# Reading a Minibinder Interface, Swap by Swap

The target is an ASCH domain-containing protein from a Gemmataceae bacterium, and the binder is a 66-residue minibinder.

Target sequence: MARDSRTTVHALSIRQPWAALIVLGLKTVEVRRWATPRRGPLLIHAARLPDPRCEVWENLPPEAQPVARQYGGIIGIADLVDCLVYESPEEFAWDRPRHWNPPEWFKPPRLFGFQFANPSQLPFQPALGWMRIFRIDLEKKKMRGSRSKS

Starting binder sequence: QLSEEEELRKSADYFSSQGIEINALIEAVFTPEQVSPSELSFAARALELHEDRKSGKGKGKAAAAQ

Every structure and every outcome described here is computed, not measured in a laboratory.

## The binder's central loop

What happens with F to Y at position 30 and E to V at position 51? The parent here is the starting design. Its F30 sits in a loop, packing on the target's W130 and F134 while its backbone hydrogen-bonds with R135 and D137. E51, in helix 2, sits close to the target's D79, which carries the same charge.

Result: the variant scores far below the parent, which stays in place. The model finds no reliable placement for the new side chains. Tyrosine's added polar group may suit the greasy W130 and F134 surface poorly, but the two swaps were made together, so neither can be blamed alone.

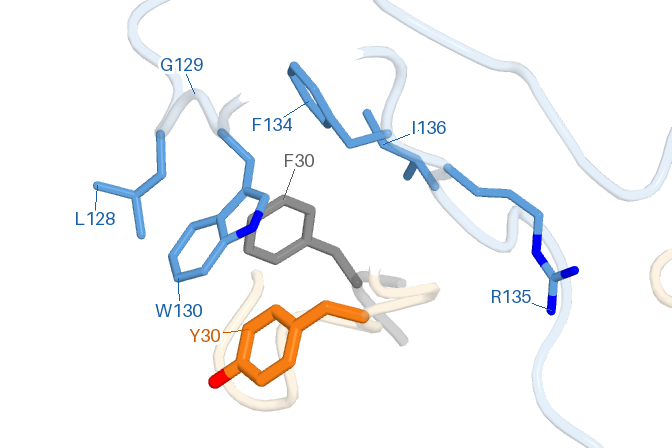
Close-up of F to Y at position 30, laid onto the earlier design's pose, with the old side chain gray, the new one orange and target residues including W130, F134 and R135 blue. These views use one predicted model apiece and draw its polar contacts as dashes; the text follows the consensus of the predictions, so the two can differ.

Can a shorter acid and a bulkier ring be tolerated, with E to D at position 27 and L to Y at position 40? E27, in the same loop, forms a salt bridge with the target's R38 and packs on I133. L40, in helix 2, packs on the target's L138.

Result: this pair is strongly disfavored by the calculation, and the parent is kept. No trustworthy pose emerges. Aspartate keeps the charge but is shorter, so it may reach R38 less well; the tyrosine could equally be at fault.

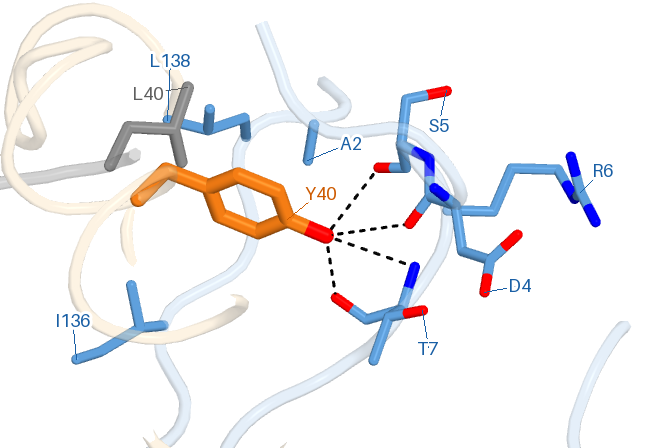
Close-up of L to Y at position 40, with target residues including R6, I136 and L138.

What if the loop becomes greasier, with E to L at position 27 and F to L at position 30? The parent's E27 still pairs with R38, and F30 still packs on W130 and F134.

Result: predicted binding is greatly reduced, so the parent stands. Again the placement is unreliable. Leucine at 27 has no charge to offer R38, and leucine at 30 has no aromatic ring; either loss might matter, and the pair cannot separate them.

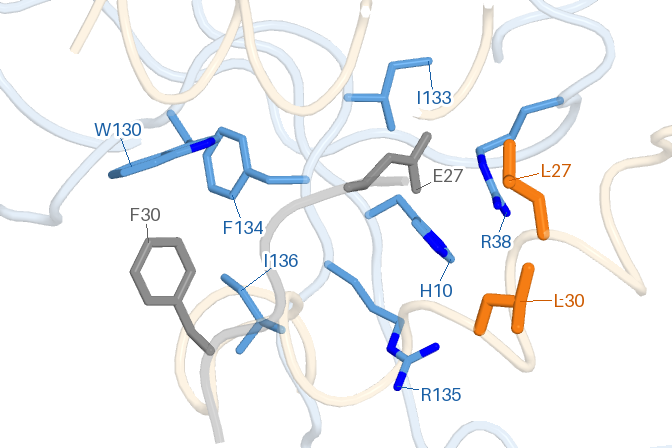
Close-up of E to L at position 27 and F to L at position 30, laid onto the earlier design's pose, with target residues including R38, W130, I133 and F134.

## The start of helix 2

How does the first part of helix 2 respond to E to W at position 39 and F to R at position 42? E39 packs on the target's A127. F42 is more deeply engaged, contacting I74, which lies in a strand, and the loop residues L122, P123 and Q125.

Result: the variant lands far below the parent and is not carried forward. The modelled interface is no longer dependable. A likely contributor is arginine's charge, a poor match for the mostly nonpolar surface that F42 covers, though the large tryptophan arrived at the same time.

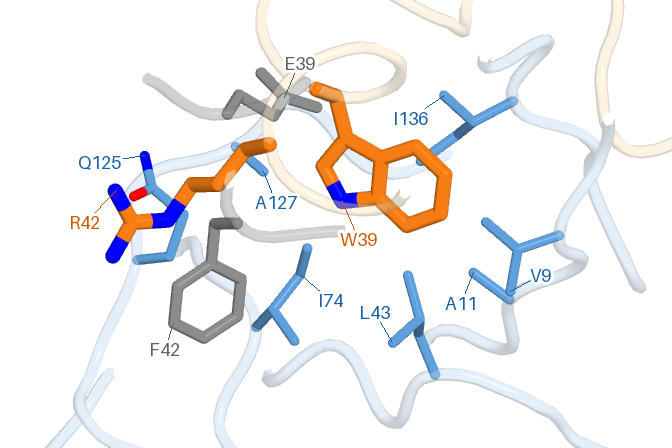
Close-up of E to W at position 39 and F to R at position 42, laid onto the earlier design's pose, with target residues including L43, I74, Q125 and A127.

## From helix 1 to the far end of helix 2

Does the interface accept F to Y at position 15 together with F to K at position 30? F15, in helix 1, only grazes the target's P37. F30 holds the loop position against W130 and F134.

Result: the combination is predicted to destabilize the complex severely, and the parent remains. No pose can be trusted. Lysine replaces a ring with a positive charge, which should be unwelcome between aromatic residues and near R135. The swap at 15 leaves some doubt about the cause.

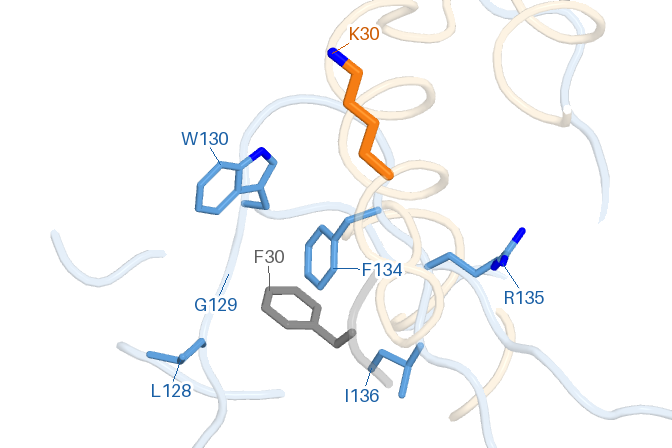
Close-up of F to K at position 30, laid onto the earlier design's pose, with target residues including W130, F134 and R135.

What about E to M at position 4 and E to D at position 51? E4, in helix 1, has no steady contact with the target in this parent. E51 sits near D79 at the other end of the interface.

Result: predicted to be deleterious, though less drastically than a collapse in score. The parent is unchanged. The new side chains have no reliable placement, and the parent's contacts do not explain the drop. Aspartate does keep the negative charge facing D79, so that swap offers no relief from repulsion.

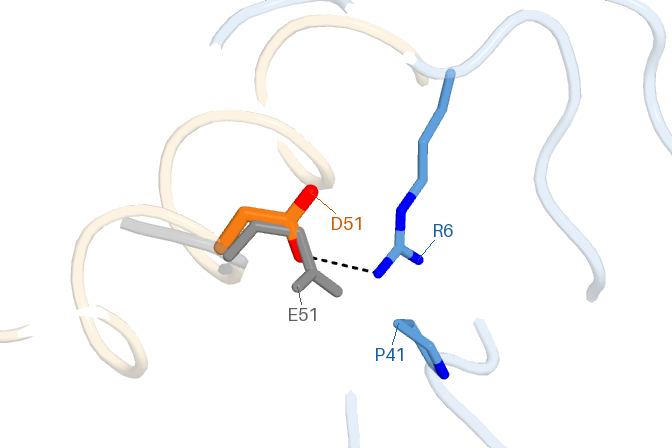
Close-up of E to D at position 51, with the target's R6 and P41.

## The P37 surface and the I74–A127 patch

Can two contact points be reshaped at once, with L to Y at position 25 and E to M at position 39? L25 is a loop residue packing on the target's P37. E39 packs on A127.

Result: the variant scores above the parent and becomes the new parent. Y25 still packs on P37, while M39 now reaches I74 and Q125 as well as A127. Elsewhere, V35 gains I136 and A46 gains L122, while N23 loses R132 and A44 loses L138. An uncharged, flexible methionine plausibly suits this mostly nonpolar patch better than glutamate, but the gain belongs to the pair.

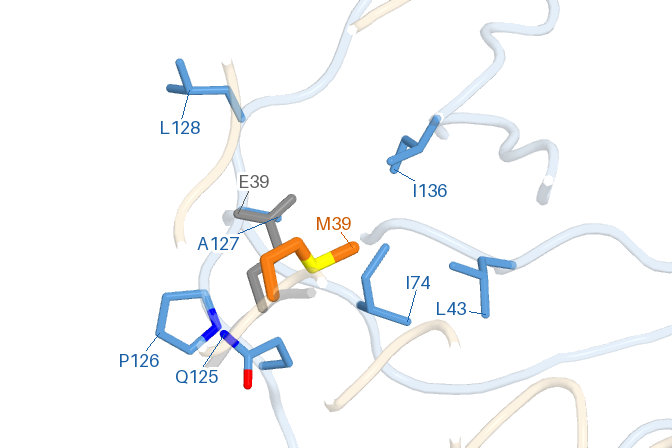
Close-up of E to M at position 39, with target residues including I74, Q125 and A127.

## The middle of helix 2 and its neighbors

How much room is there for smaller side chains, with L to V at position 40 and H to T at position 50? L40 packs on L138. H50 is a hub: it packs on P41, I77, A78, D79 and N118, and hydrogen-bonds to D79.

Result: predicted binding falls far below the parent, which is retained. The model offers no dependable pose. Threonine is much smaller than histidine and probably cannot cover so many neighbors, although the trimmed side chain at 40 may contribute.

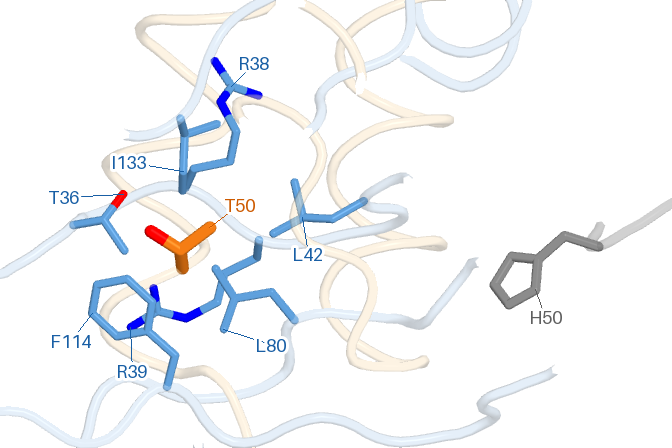
Close-up of H to T at position 50, laid onto the earlier design's pose, with target residues including R38, L42 and I133.

What do L to E at position 2 and L to A at position 47 do? L2 lies in the loop before helix 1 and has no steady target contact. L47, in helix 2, packs on the target's P41.

Result: the calculation disfavors the variant by a wide margin, and nothing is carried forward. Its pose is uncertain. Alanine leaves less nonpolar surface to set against P41, a reasonable partial explanation, but the new charge at 2 cannot be excluded.

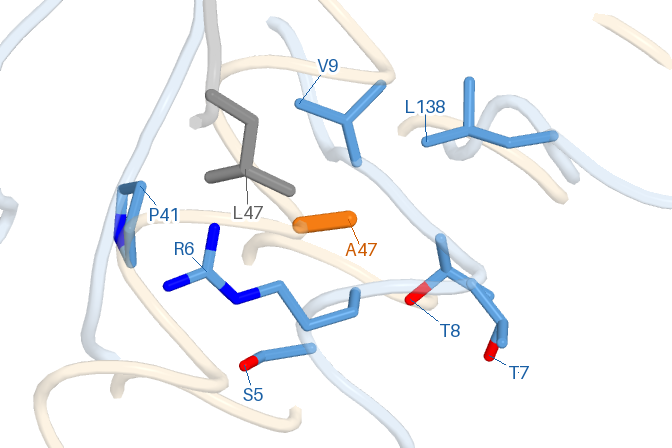
Close-up of L to A at position 47, laid onto the earlier design's pose, with target residues including R6, V9, P41 and L138.

Is there slack in helix 1 and the loop after it, with A to P at position 12 and N to L at position 23? A12 lies within helix 1 and brushes P37. N23 lightly touches R132.

Result: the variant scores far lower than the parent and is dropped. No confident arrangement is found. Proline commonly disrupts a helix when placed inside one, so it is the natural suspect, without being proven responsible.

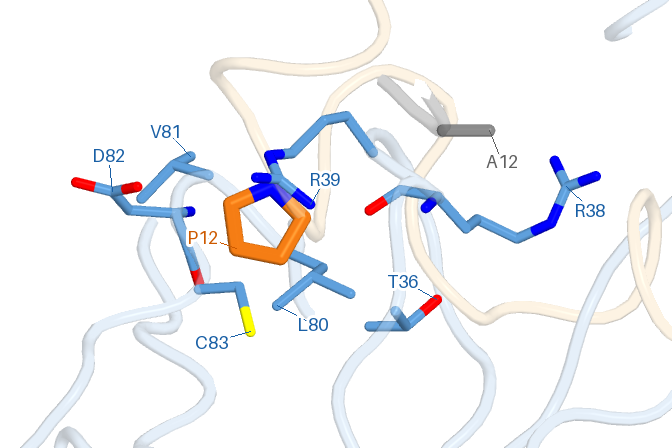
Close-up of A to P at position 12, laid onto the earlier design's pose, with target residues including T36, R38 and C83.

Would larger rings fill helix 2's contact surface, with L to F at position 47 and E to Y at position 51? L47 packs on P41, while E51 now packs on R6 and still sits close to the like-charged D79.

Result: a large predicted loss, leaving the parent in place. The new rings cannot be placed with confidence. Phenylalanine may be too bulky for the space leucine occupies, while tyrosine gives up the negative charge near R6. The pair does not say which matters more.

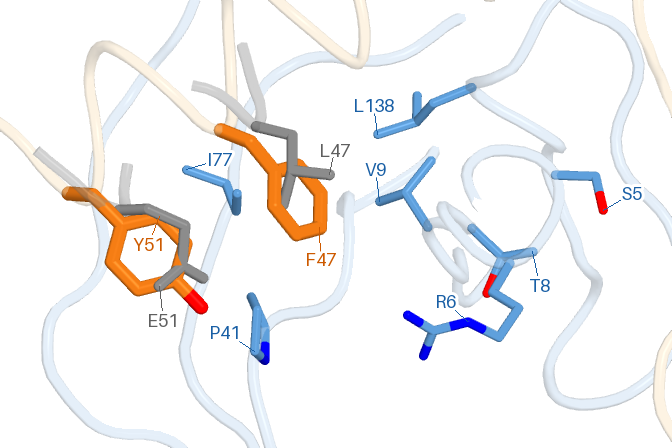
Close-up of L to F at position 47 and E to Y at position 51, with target residues including R6, V9, P41 and I77.

## Along the strand from F134 to D137

Does the loop need its proline, when P to V at position 32 is joined by D to T at position 52? P32 packs on D137, E139 and K140. D52, in helix 2, has no steady target contact.

Result: predicted to be strongly deleterious, so the parent persists. This time the interface can be read. V32 keeps D137 but loses E139 and K140, and T52 still touches nothing steadily. A28 loses both its packing on W130 and its backbone hydrogen bond with R135, and F30 loses its backbone bond with D137. Valine is less rigid than proline, which may let the loop drift.

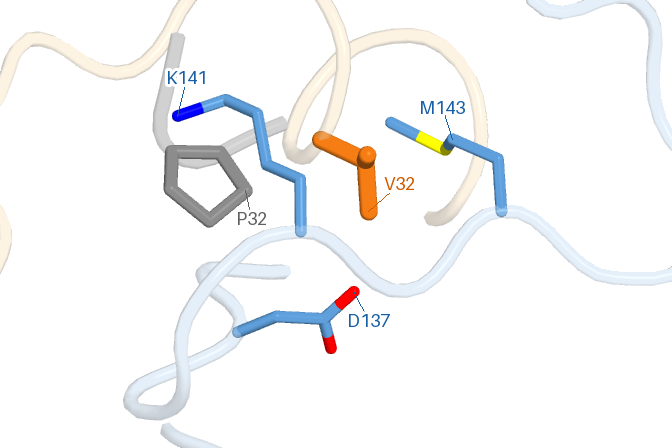
Close-up of P to V at position 32, with the old binder laid onto the new pose and the target's D137, K141 and M143.

What follows from V to Y at position 29 and E to I at position 48? V29 packs on the target's R135 from the central loop. E48, in helix 2, barely meets R6.

Result: the variant falls well short of the parent, by a large margin, and is set aside. Its placement is unreliable. Tyrosine's greater size may not fit beside R135, but isoleucine also removes a negative charge near R6, so the cause stays open.

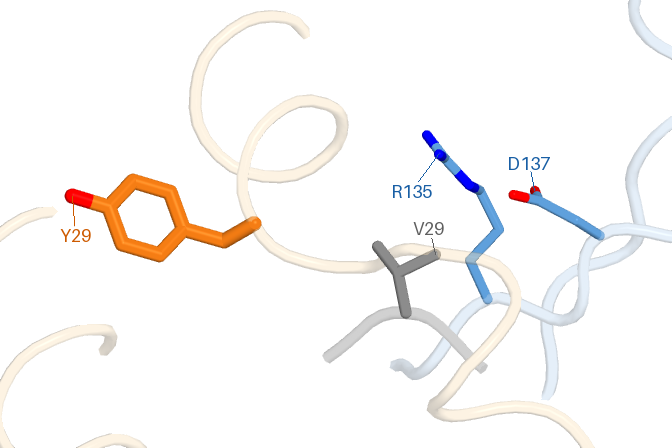
Close-up of V to Y at position 29, laid onto the earlier design's pose, with the target's R135 and D137.

## Helix 1 against the target's charged edge

Can a charge be reversed, with E to K at position 4 and S to G at position 38? E4 makes light contact with T8, H10 and R38. S38, at the start of helix 2, grazes Q125.

Result: the complex is predicted to be heavily destabilized, and the parent is kept. No sound pose appears. Lysine brings a positive charge toward the positive R38, a likely liability, though glycine at 38 was introduced alongside it.

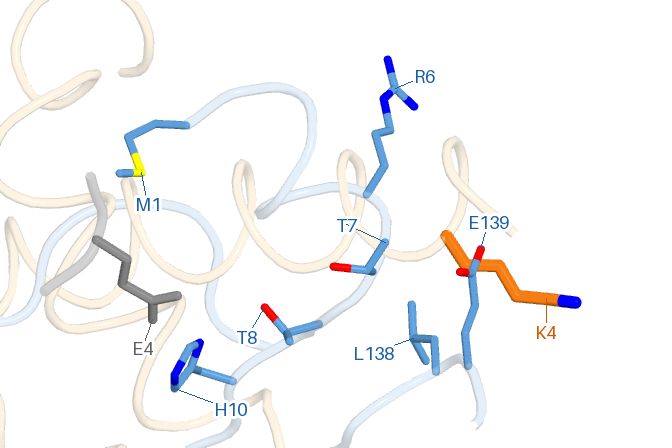
Close-up of E to K at position 4, laid onto the earlier design's pose, with target residues including R6, T8 and H10.

What if the nonpolar contacts at two sites become polar, with F to N at position 15 and V to K at position 29? In this parent F15 packs on A35, T36, P37 and C83, and V29 packs on R135.

Result: predicted binding is reduced, and the parent holds. N15 loses steady contact and K29 sits near the like-charged R135. The pose shifts: I26 gains R132 and A28 gains a backbone bond with I133, but S11 loses P37, I20 loses F112 and F30 loses its backbone bond with D137. The lost nonpolar contact and the new repulsion both fit the decline.

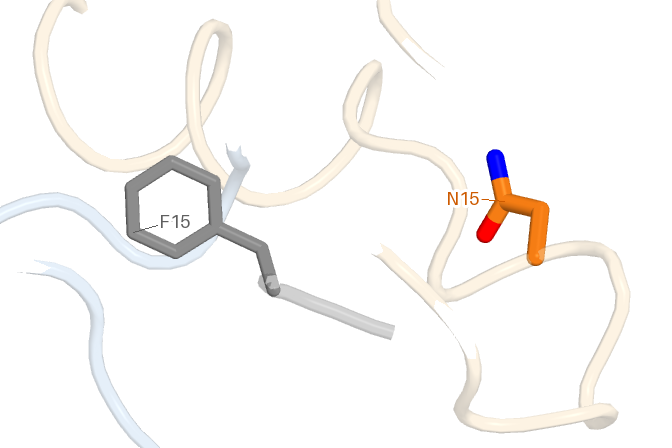
Close-up of F to N at position 15, with the old binder laid onto the new pose and no target residue near enough to be drawn.

## The W130 corner

What does E to L at position 7 do alongside A to P at position 28? E7, in helix 1, has no steady target contact. A28 packs on W130, and its backbone hydrogen-bonds with R135.

Result: favored by the calculation, and carried forward as the new parent. P28 keeps both contacts and adds packing on F134, while L7 just touches P37. Y25 gains a hydrogen bond to T36, and F42 loses P123. Proline's nonpolar ring plausibly suits the aromatic pair W130 and F134, but the credit is shared with position 7.

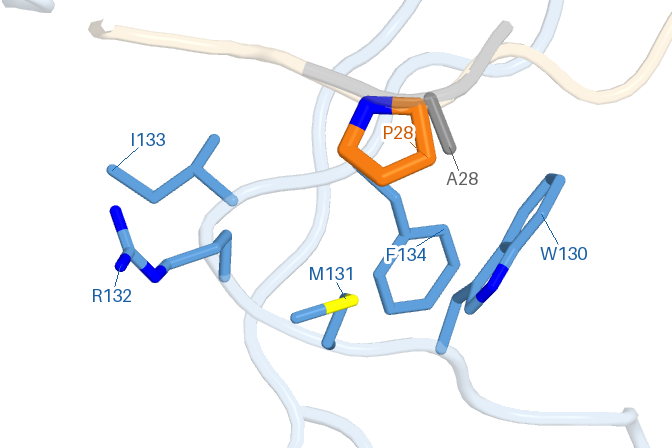
Close-up of A to P at position 28, with target residues including W130, I133 and F134.

Can two small side chains help, with I to G at position 26 and S to A at position 38? I26 lightly touches R132 and I133 from the loop, and S38 grazes Q125.

Result: predicted binding is improved, and this variant becomes the parent. G26 now merely brushes W130, and A38 stays near Q125. The larger change is a shift in pose: E4 trades its salt bridge with R38 for one with R132, L7 packs on M131, and L8 moves from P37 to W130, while S11 gives up P37. Glycine's flexibility may permit this shift, though the pair is untested separately.

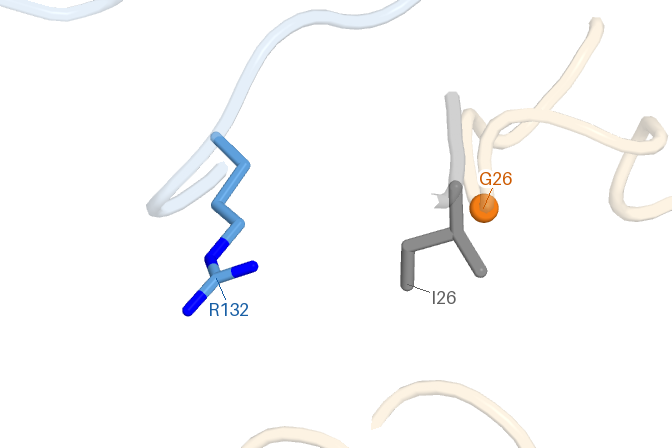
Close-up of I to G at position 26, with the target's R132.

Are positions 25 and 39 open to other choices, with Y to D at 25 and M to L at 39? Y25 packs on P37, and M39 packs on I74 and Q125.

Result: predicted to be neutral, so the parent is not replaced. D25 forms a salt bridge with R38, L39 packs on A127 instead of I74 and Q125, and L47 gains V9. New contacts seem to offset lost ones, but the score does not reveal how each swap would fare alone.

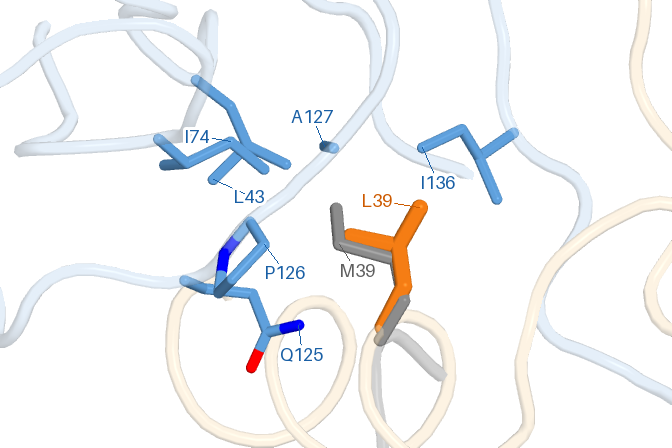
Close-up of M to L at position 39, with target residues including I74, Q125 and A127.

## The best design

The overall best is the variant that brought in G26 and A38, built on Y25, M39, L7 and P28. It is predicted to score far above the starting design.

Final binder sequence: QLSEEELLRKSADYFSSQGIEINAYGEPVFTPEQVSPAMLSFAARALELHEDRKSGKGKGKAAAAQ

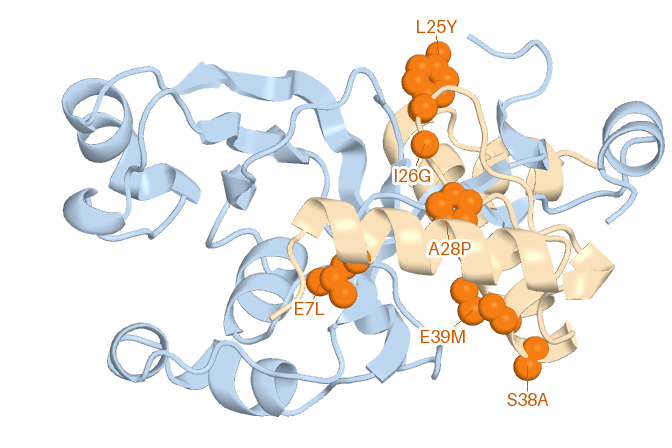
The whole final complex, with the target pale blue, the binder pale orange and the side chains that differ from the start shown as orange spheres.

## What this target wants from a binder

The predictions favor a loop that lies along the target's F134 to D137 strand. Position 30 looks best as phenylalanine: tyrosine, leucine and lysine all came with large losses, though always beside another swap. Proline at 28 fits the W130 and F134 surface, and proline at 32 appears to help hold the loop. Position 27 seems to want glutamate's full length and charge for R38, and valine at 29 fared better than tyrosine or lysine.

Helix 2 calls for nonpolar side chains of the right size. Leucine at 40 and 47 outperformed both smaller and larger choices, always in paired tests. Phenylalanine at 42 covers I74, L122, P123 and Q125, while methionine or leucine can serve at 39. Histidine at 50, with K54 beside it, engages D79; K54 itself was never varied. E51 remains a puzzle, since its like charge near D79 looks unhelpful, yet no variant replacing it gained.

Helix 1 benefits from an acid at 4, facing R38 or R132, and from nonpolar residues at 7, 8 and 15 near M131 and W130. Position 25 is more forgiving, accepting tyrosine or aspartate.

What to avoid follows from the same pattern: positive charge near R38, R132 or R135, charge against the I74 and L122 patch, and proline inside helix 1. These are leanings from computed, mostly paired swaps, and single swaps would be the clearest way to test them.